# Mutating an antibody Fv against a Sphingomonas Hpt domain protein

The target was an Hpt domain-containing protein from an unclassified Sphingomonas.

Target sequence: MNEPTDLTERMRPLRARFLKRLSEDREALLVAHAGADAAALHAICHRLAGNAGLFGFTELGGAARRVEDAIVNDQEPDLRDRLIDQLLEMLTATVQDPEP

Starting Fv, numbered sequentially along each chain: VH: EVKLHQSGAELVNPGASVKISCKAPGYNIIFHIMEWVKQRPGHGLEWIGEIFLALDRINYNEKFKDKATFTADTSSNTAYMQLSSLTSDDSAVYYCAKNPREYWGQGTTVTVSS VL: DIELTQSPSSMYASLGERVTITCKASQDISDGLNWFQQKPGKSPKTLIYHASKLKDGVPSRFSGSGSGQDYSLIISSLEFEDMGIYYCLQGKNYPYTFGGGTKLELK

The predicted pose of the binder on its target:
Amino acid sequence: MNEPTDLTERMRPLRARFLKRLSEDREALLVAHAGADAAALHAICHRLAGNAGLFGFTELGGAARRVEDAIVNDQEPDLRDRLIDQLLEMLTATVQDPEP
Amino acid sequence: EVKLHQSGAELVNPGASVKISCKAPGYNIIFHIMEWVKQRPGHGLEWIGEIFLALDRINYNEKFKDKATFTADTSSNTAYMQLSSLTSDDSAVYYCAKNPREYWGQGTTVTVSS
Amino acid sequence: DIELTQSPSSMYASLGERVTITCKASQDISDGLNWFQQKPGKSPKTLIYHASKLKDGVPSRFSGSGSGQDYSLIISSLEFEDMGIYYCLQGKNYPYTFGGGTKLELK
């Protein structure tokens, strides 16, 4: 028995919950984006940026952090849109095939 | 700067169809609502409908549901509107717009010969 | 369908003048109102969304106000480049509908 294997077992139900929520997060993000709801966009991206890397989705977490930063720093709307589009592309792919 | 590039002017016969393209090189059309608008001299602006590919939703103004058909080619990032069974009342400038608050295409003039 | 009634249909104004254009909806549209400017031969340009929010890059002399059924576009000090036709659009209920437009000309 070793500590990495034991930690992996404790994380398994949390990873399953994270994956189940991704489809809901994708739809919420699409709705928030269409409605220009910066507060909702920030909340979703903050959660994704904090959690995705823990479960092996480091690129997804990075994409979410870039959107969060663009909102916080009041970046140009065209840049924010491109970053959100990139995040949505990753989310769509991940929901269809949840392998890191 | 124009963010949406529409196809060129069309001169067509009554009863024919025309397909207007709207290319969006600056963003992914899957994740944004695309609107279509008609403008005739003396008749103002009319909303034709919208398409939201990511949620597989199309909403037509009832007035245009038998006239207009929205499609898209995601590989070329291009939205299309086809107008069928053309009459002189269809002579107008047609616009695509990325969500009505942001960007409009340059317009496509359709002239139906009498 | 929600009707939008713009007033006036046309007007003349002098440079530096305060201009007010109104848009009245046939029912409550809950700030789902947008304002557009169109110059001859050009596509519409968005000025105001969600009744009062100024689109990035639009001069601060433009503002929007109102609620419920009654909305206004205000130009605090008219400039030469502001000539054109102004339209309101409601995006609250399908089908979305436009006002009839207001043509603004220099006196």
């Amino acid at each position: 028995m070793n500590e990495p294997t034991d930690l992996t077992e404790r994380m398994r139900p949390l990873r399953a919950r994270f994956l189940k929520r991704l489809s809901e997060d994708r739809e919420a993000l699409l709705v928030a984006h269409a409605g220009a709801d910066a507060a909702a966009l920030h909340a979703i991206c903050h959660r994704l940026a904090g959690n995705a890397g823990l479960f092996g989705f480091t690129e997804l977490g990075g994409a979410a952090r870039r959107v969060e930063d663009a909102i916080v720093n009041d970046q140009e709307p065209d840049l924010r849109d491109r970053l959100i589009d990139q995040l949505l592309e990753m989310l769509t792919a991940t929901v269809q095939d949840p392998e890191p | 700067e124009v963010k949406l590039h529409q196809s060129g002017a069309e001169l067509v016969n009554p009863g024919a169809s025309v397909k207007i393209s709207c290319k969006a090189p600056g963003y992914n059309i899957i994740f944004h609502i695309m609107e279509w608008v008609k403008q005739r001299p003396g008749h103002g602006l009319e909303w034709i409908g919208e398409i939201f590919l990511a949620l597989d939703r199309i909403n037509y103004n009832e007035k245009f549901k038998d006239k207009a058909t929205f499609t898209a080619d995601t590989s070329s990032n291009t939205a299309y509107m086809q107008l069928s069974s053309l009459t002189s009342d269809d002579s107008a400038v047609y616009y695509c717009a990325k969500n009505p608050r942001e960007y409009w295409g340059q317009g496509t003039t359709v002239t139906v010969s009498s | 369908d929600i009707e939008l009634t713009q007033s006036p249909s046309s007007m003349y104004a002098s440079l530096g003048e305060r201009v007010t254009i109104t848009c009245k909806a046939s029912q409550d549209i809950s700030d789902g109102l947008n304002w557009f400017q169109q110059k001859p031969g050009k596509s519409p340009k968005t000025l105001i969304y969600h009744a009062s929010k100024l689109k990035d890059g639009v001069p601060s002399r433009f503002s929007g106000s109102g609620s419920g059924q009654d909305y206004s576009l205000i130009i605090s000090s008219l400039e030469f480049e502001d000539m054109g036709i102004y339209y309101c659009l409601q995006g609250k209920n399908y089908p979305y509908t436009f006002g009839g437009g207001t043509k603004l000309e220099l006196k």

Every structure and outcome here was predicted, and none was measured.

## VH H32L+R101W

In the starting Fv, the first reference, VH H32 hydrogen-bonded to target H33 and D85 and packed against H33 and D81. VH R101 hydrogen-bonded to the target's A34 backbone. The double mutant ranked lower and could not be placed reliably on the target. Losing polar contacts may have hurt, but neither mutation could be blamed individually.

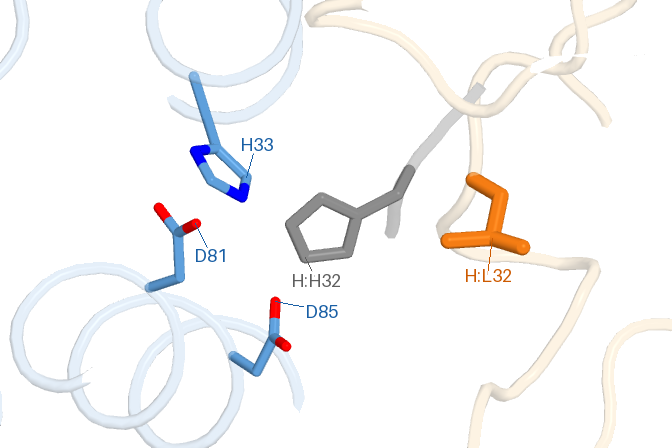
VH H32L near target H33, D81 and D85, with the old side chain gray, the new one orange and target residues blue. Throughout, dashed lines are the polar contacts of just the one model drawn; only those that persist from model to model count as bonds in the text.

## VH A54F

VH A54, in CDR-H2, rested against target L30. Phenylalanine here was predicted to diminish binding sharply. No dependable pose emerged, perhaps because the ring needed more room than the site offered.

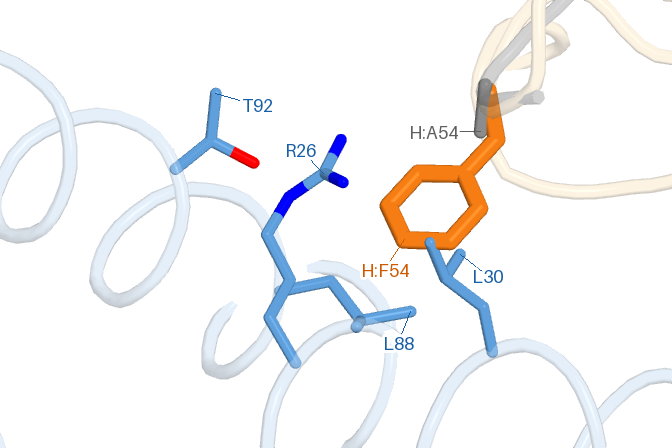
VH A54F, overlaid on the reference pose, with target R26, L30, L88 and T92.

## VH N28D+H32F

VH N28 hydrogen-bonded to target E89 and, through its backbone, to D85, while VH H32 engaged target H33, D81 and D85. This design ranked far worse, with an uncertain binding mode. Aspartate might have been repelled by the acidic surface, and phenylalanine could not supply histidine's hydrogen bonds, but the two effects were inseparable.

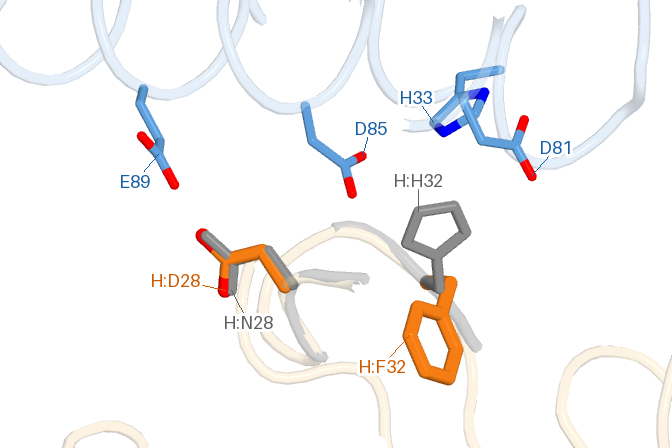
VH N28D+H32F, overlaid on the reference pose, with target H33, D81, D85 and E89.

## VH A54N

The alanine against target L30 next became asparagine. The design ranked much lower and again lacked a trustworthy pose. Both an aromatic and a polar replacement had fared badly, suggesting that small size mattered here.

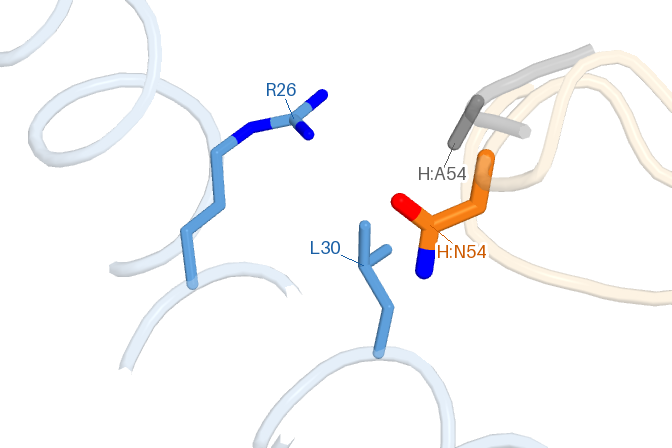
VH A54N, overlaid on the reference pose, with target R26 and L30.

## VH E102I

VH E102, in CDR-H3, made no lasting contact with the target. Isoleucine was predicted to boost binding greatly, and this design became the reference.

I102 had no steady contact either. However, neighboring VH R101 now formed a salt bridge with target D81, packed against P77 and hydrogen-bonded to its backbone, while VH K3 lost its salt bridge to target D78. Removing a negative charge may have freed the arginine or eased repulsion from the target's acidic patch.

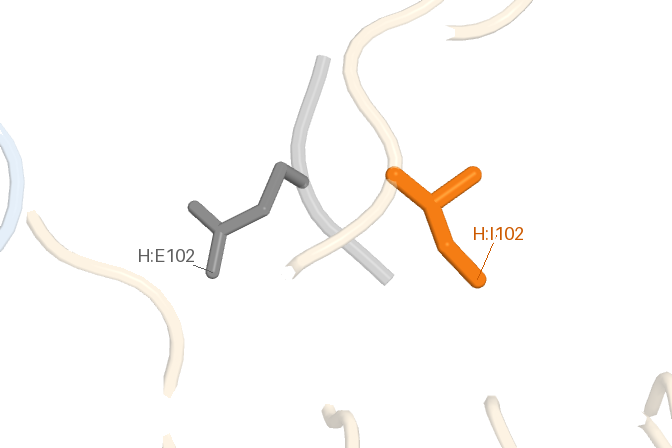
VH E102I, with no target residue near enough to draw.

## VH P100N

VH P100 only grazed target H33, A34, A36 and D81. With asparagine, the design ranked far below the reference. N100 brushed only A36, and although VH N99 gained a hydrogen bond to target D81, VH R101 lost its hold on P77 and D81. Proline's rigid ring may have been positioning the loop.

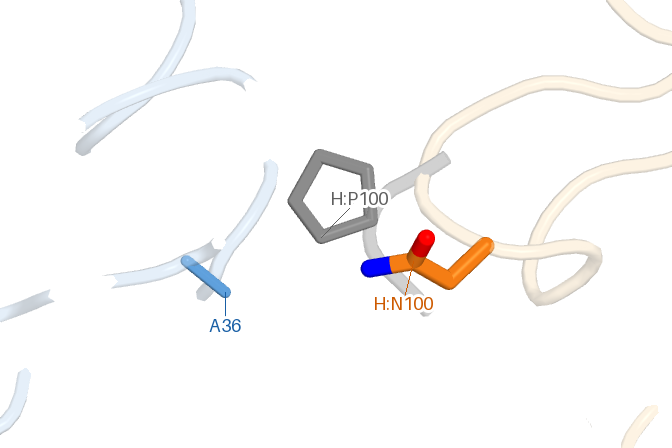
VH P100N beside target A36, with the reference binder overlaid on the new pose.

## VH P100R

The same lightly touching proline was changed to arginine, which was predicted to diminish binding steeply. R100 hydrogen-bonded to the target's H33 backbone and packed against A36, and further contacts appeared elsewhere. Yet VH R101 let go of target P77, and VH H32 stopped packing against target H33. The new contacts apparently could not make up for a disturbed loop.

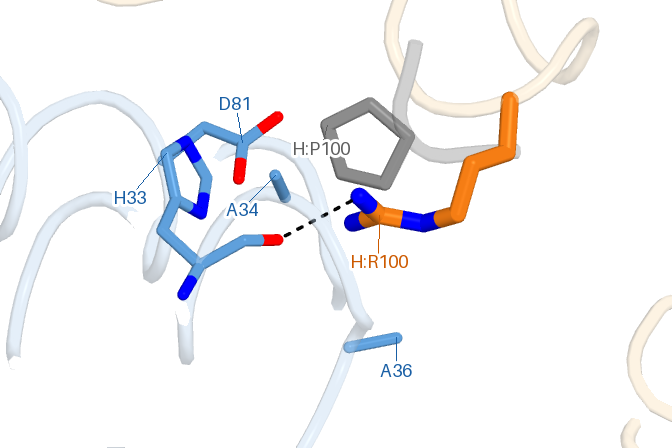
VH P100R with target H33, A34, A36 and D81.

## VH N99G

VH N99 had no consistent target contact. The glycine design ranked much worse. G99 was also out of contact, and the only loss was VH F31's packing against target D85. That hardly explained so large a drop, though glycine may have loosened CDR-H3.

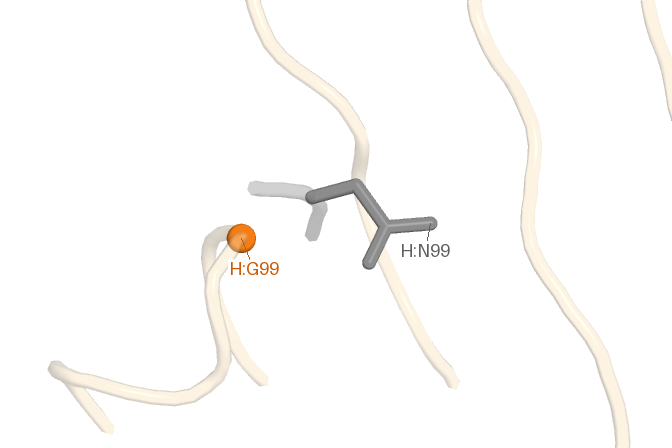
VH N99G, with no target residue within drawing range.

## VH F31L

VH F31, in CDR-H1, lay against target L30, D85, L88 and E89. Leucine ranked lower. It kept the other partners but no longer reached L30, and the hydrogen bonds from the VH N28 backbone to target D85 and from VH R101 to the target's P77 backbone disappeared. The smaller side chain probably filled this patch less well.

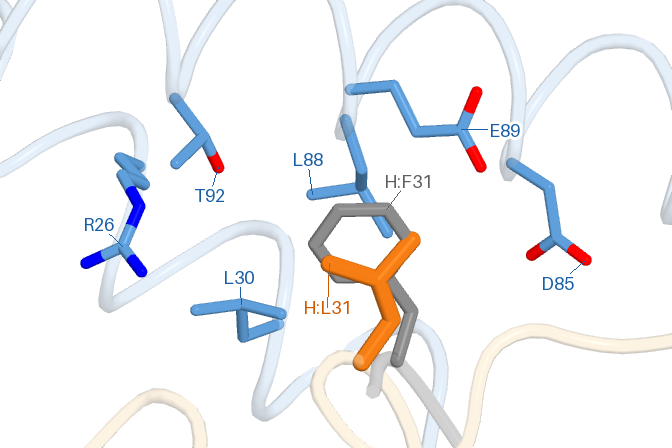
VH F31L with target R26, L30, D85, L88, E89 and T92.

## VH P100K

Lysine was then tried in place of the proline that skimmed target H33, A34, A36 and D81. It ranked far worse. K100 just grazed A34, and VH R101 lost both P77 and D81. Every replacement for this proline had cost the P77 contacts, supporting a role in shaping the loop.

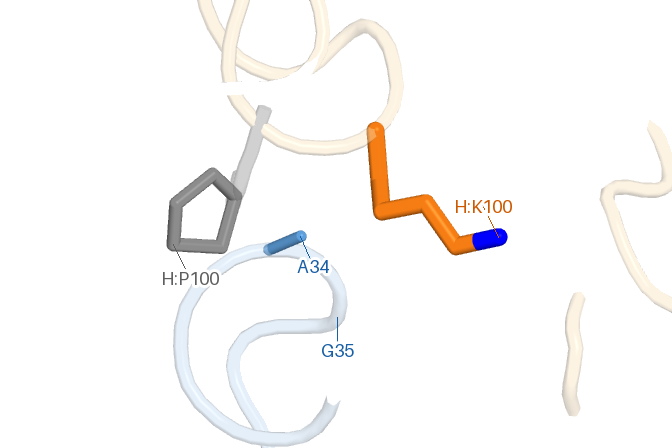
VH P100K near target A34 and G35, with the reference binder overlaid on the new pose.

## VH N28K

VH N28 hydrogen-bonded to target E89, and its backbone to D85. The lysine design ranked higher and took over as the reference. K28 preserved the backbone bond and formed a salt bridge with E89, while the VH G26 backbone gained a hydrogen bond to target R82. A positive charge likely suited this acidic helix face.

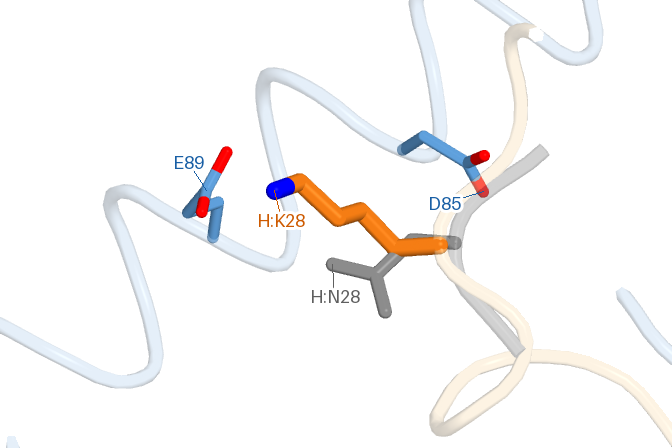
VH N28K with target D85 and E89.

## VH F31Q+R101E

VH F31 covered target L30, D85, L88 and E89. VH R101 held target P77 and D81, though it lay near the like-charged R80. Together the mutations were predicted to diminish binding severely, and no credible pose was found. A polar group facing leucines and a negative charge facing D81 were both plausible causes.

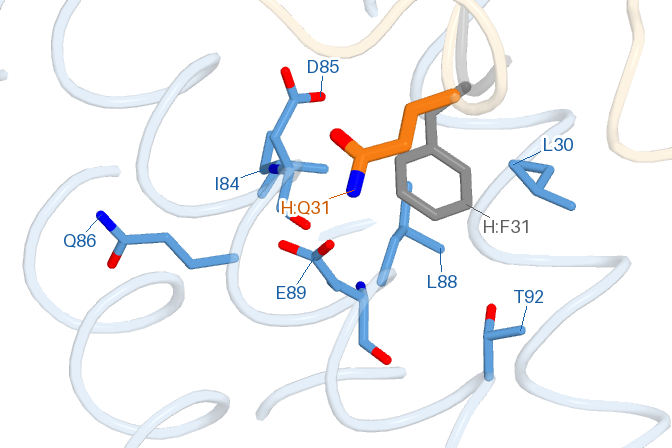
VH F31Q, overlaid on the reference pose, with target residues including L30, D85, L88 and E89.

## VH I33L+F52Y

VH I33 packed against target A34, and VH F52 against L30 and A34. The pair ranked better and was carried forward as the new reference. Both replacements kept that packing, and Y52 added a hydrogen bond to the target's L30 backbone, although VH F31 lost contact with target D85. The tyrosine hydroxyl may have helped, but neither mutation was tested alone.

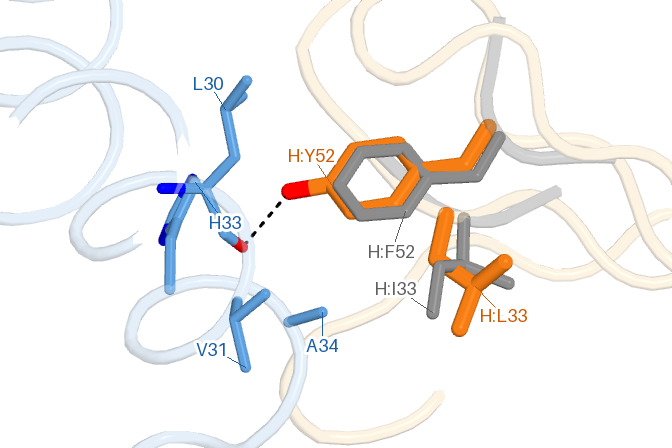
VH I33L+F52Y with target L30, V31, H33 and A34.

## VH R101N

VH R101 formed a salt bridge with target D81, packed against P77 and bonded to its backbone, close to R80. Asparagine was predicted to diminish binding. N101 retained only the P77 packing. Nearby contacts shifted, with VH K98 picking up a salt bridge to D81 and VH P100 leaving target A36. Arginine's reach and charge seemingly outweighed any repulsion from R80.

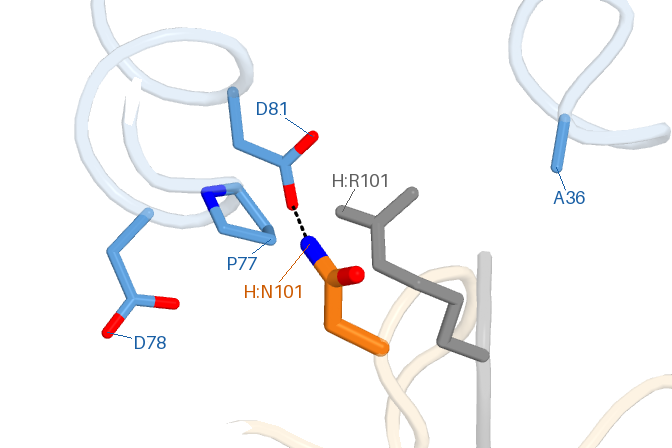
VH R101N with target A36, P77, D78 and D81.

## VH F31S + VL D56E

VH F31 packed against target L30, L88 and E89, while VL D56 touched target P77 near the like-charged E76. This design ranked far lower. VL E56 still met P77, but VH S31 only skimmed target H33, D85 and L88, and VH H32 lost its packing against D85. Removing the ring was the likelier cause, given the leucine result, though the VL mutation may have contributed.

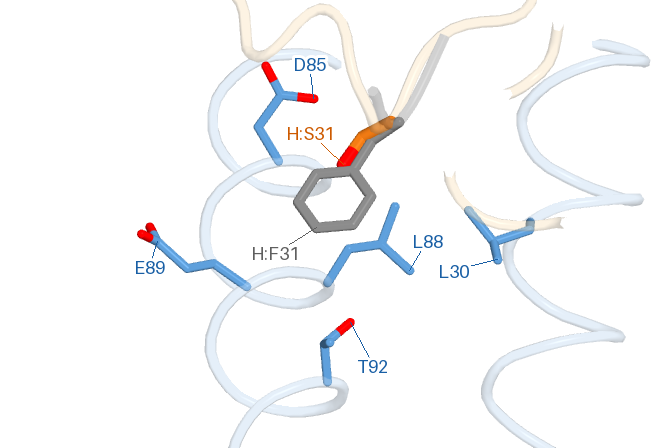
VH F31S with target L30, D85, L88, E89 and T92.

## The final design

The best design carried VH N28K+I33L+F52Y+E102I. It ranked far better than the starting Fv, with a confidently predicted interface.

Final sequences: VH: EVKLHQSGAELVNPGASVKISCKAPGYKIIFHLMEWVKQRPGHGLEWIGEIYLALDRINYNEKFKDKATFTADTSSNTAYMQLSSLTSDDSAVYYCAKNPRIYWGQGTTVTVSS VL: DIELTQSPSSMYASLGERVTITCKASQDISDGLNWFQQKPGKSPKTLIYHASKLKDGVPSRFSGSGSGQDYSLIISSLEFEDMGIYYCLQGKNYPYTFGGGTKLELK

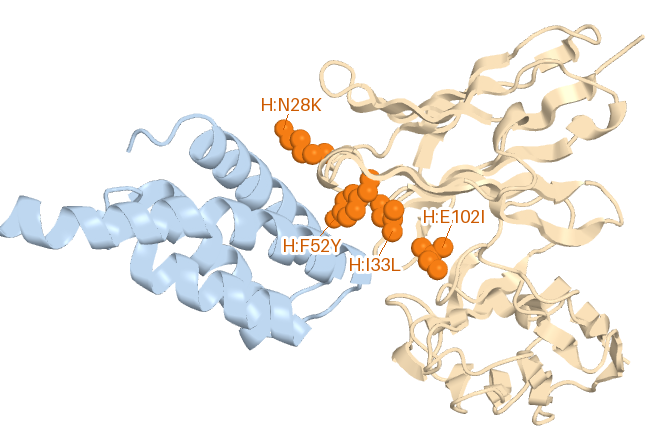
The final complex, with the target pale blue, the binder pale orange and the mutated side chains as orange spheres.

## What the predictions favor

On the target's nonpolar patch of L30, A34 and L88, the predictions favored close hydrophobic packing: phenylalanine at VH 31, small alanine at VH 54 and, as a pair, leucine at VH 33 and tyrosine at VH 52.

On the acidic surface, they favored positive or hydrogen-bonding partners: VH K28 for target E89 and VH R101 for D81 and the P77 backbone. VH H32, bonded to target D85, also seemed worth keeping, though it was only replaced alongside other mutations. Within CDR-H3, the preferred residues were N99, P100 and uncharged I102, probably for their effect on the loop and its arginine.

The predictions argued against enlarging VH 54, shrinking VH 31, replacing the proline or putting glycine at VH 99 and, more tentatively, against adding negative charge opposite the target's acidic residues.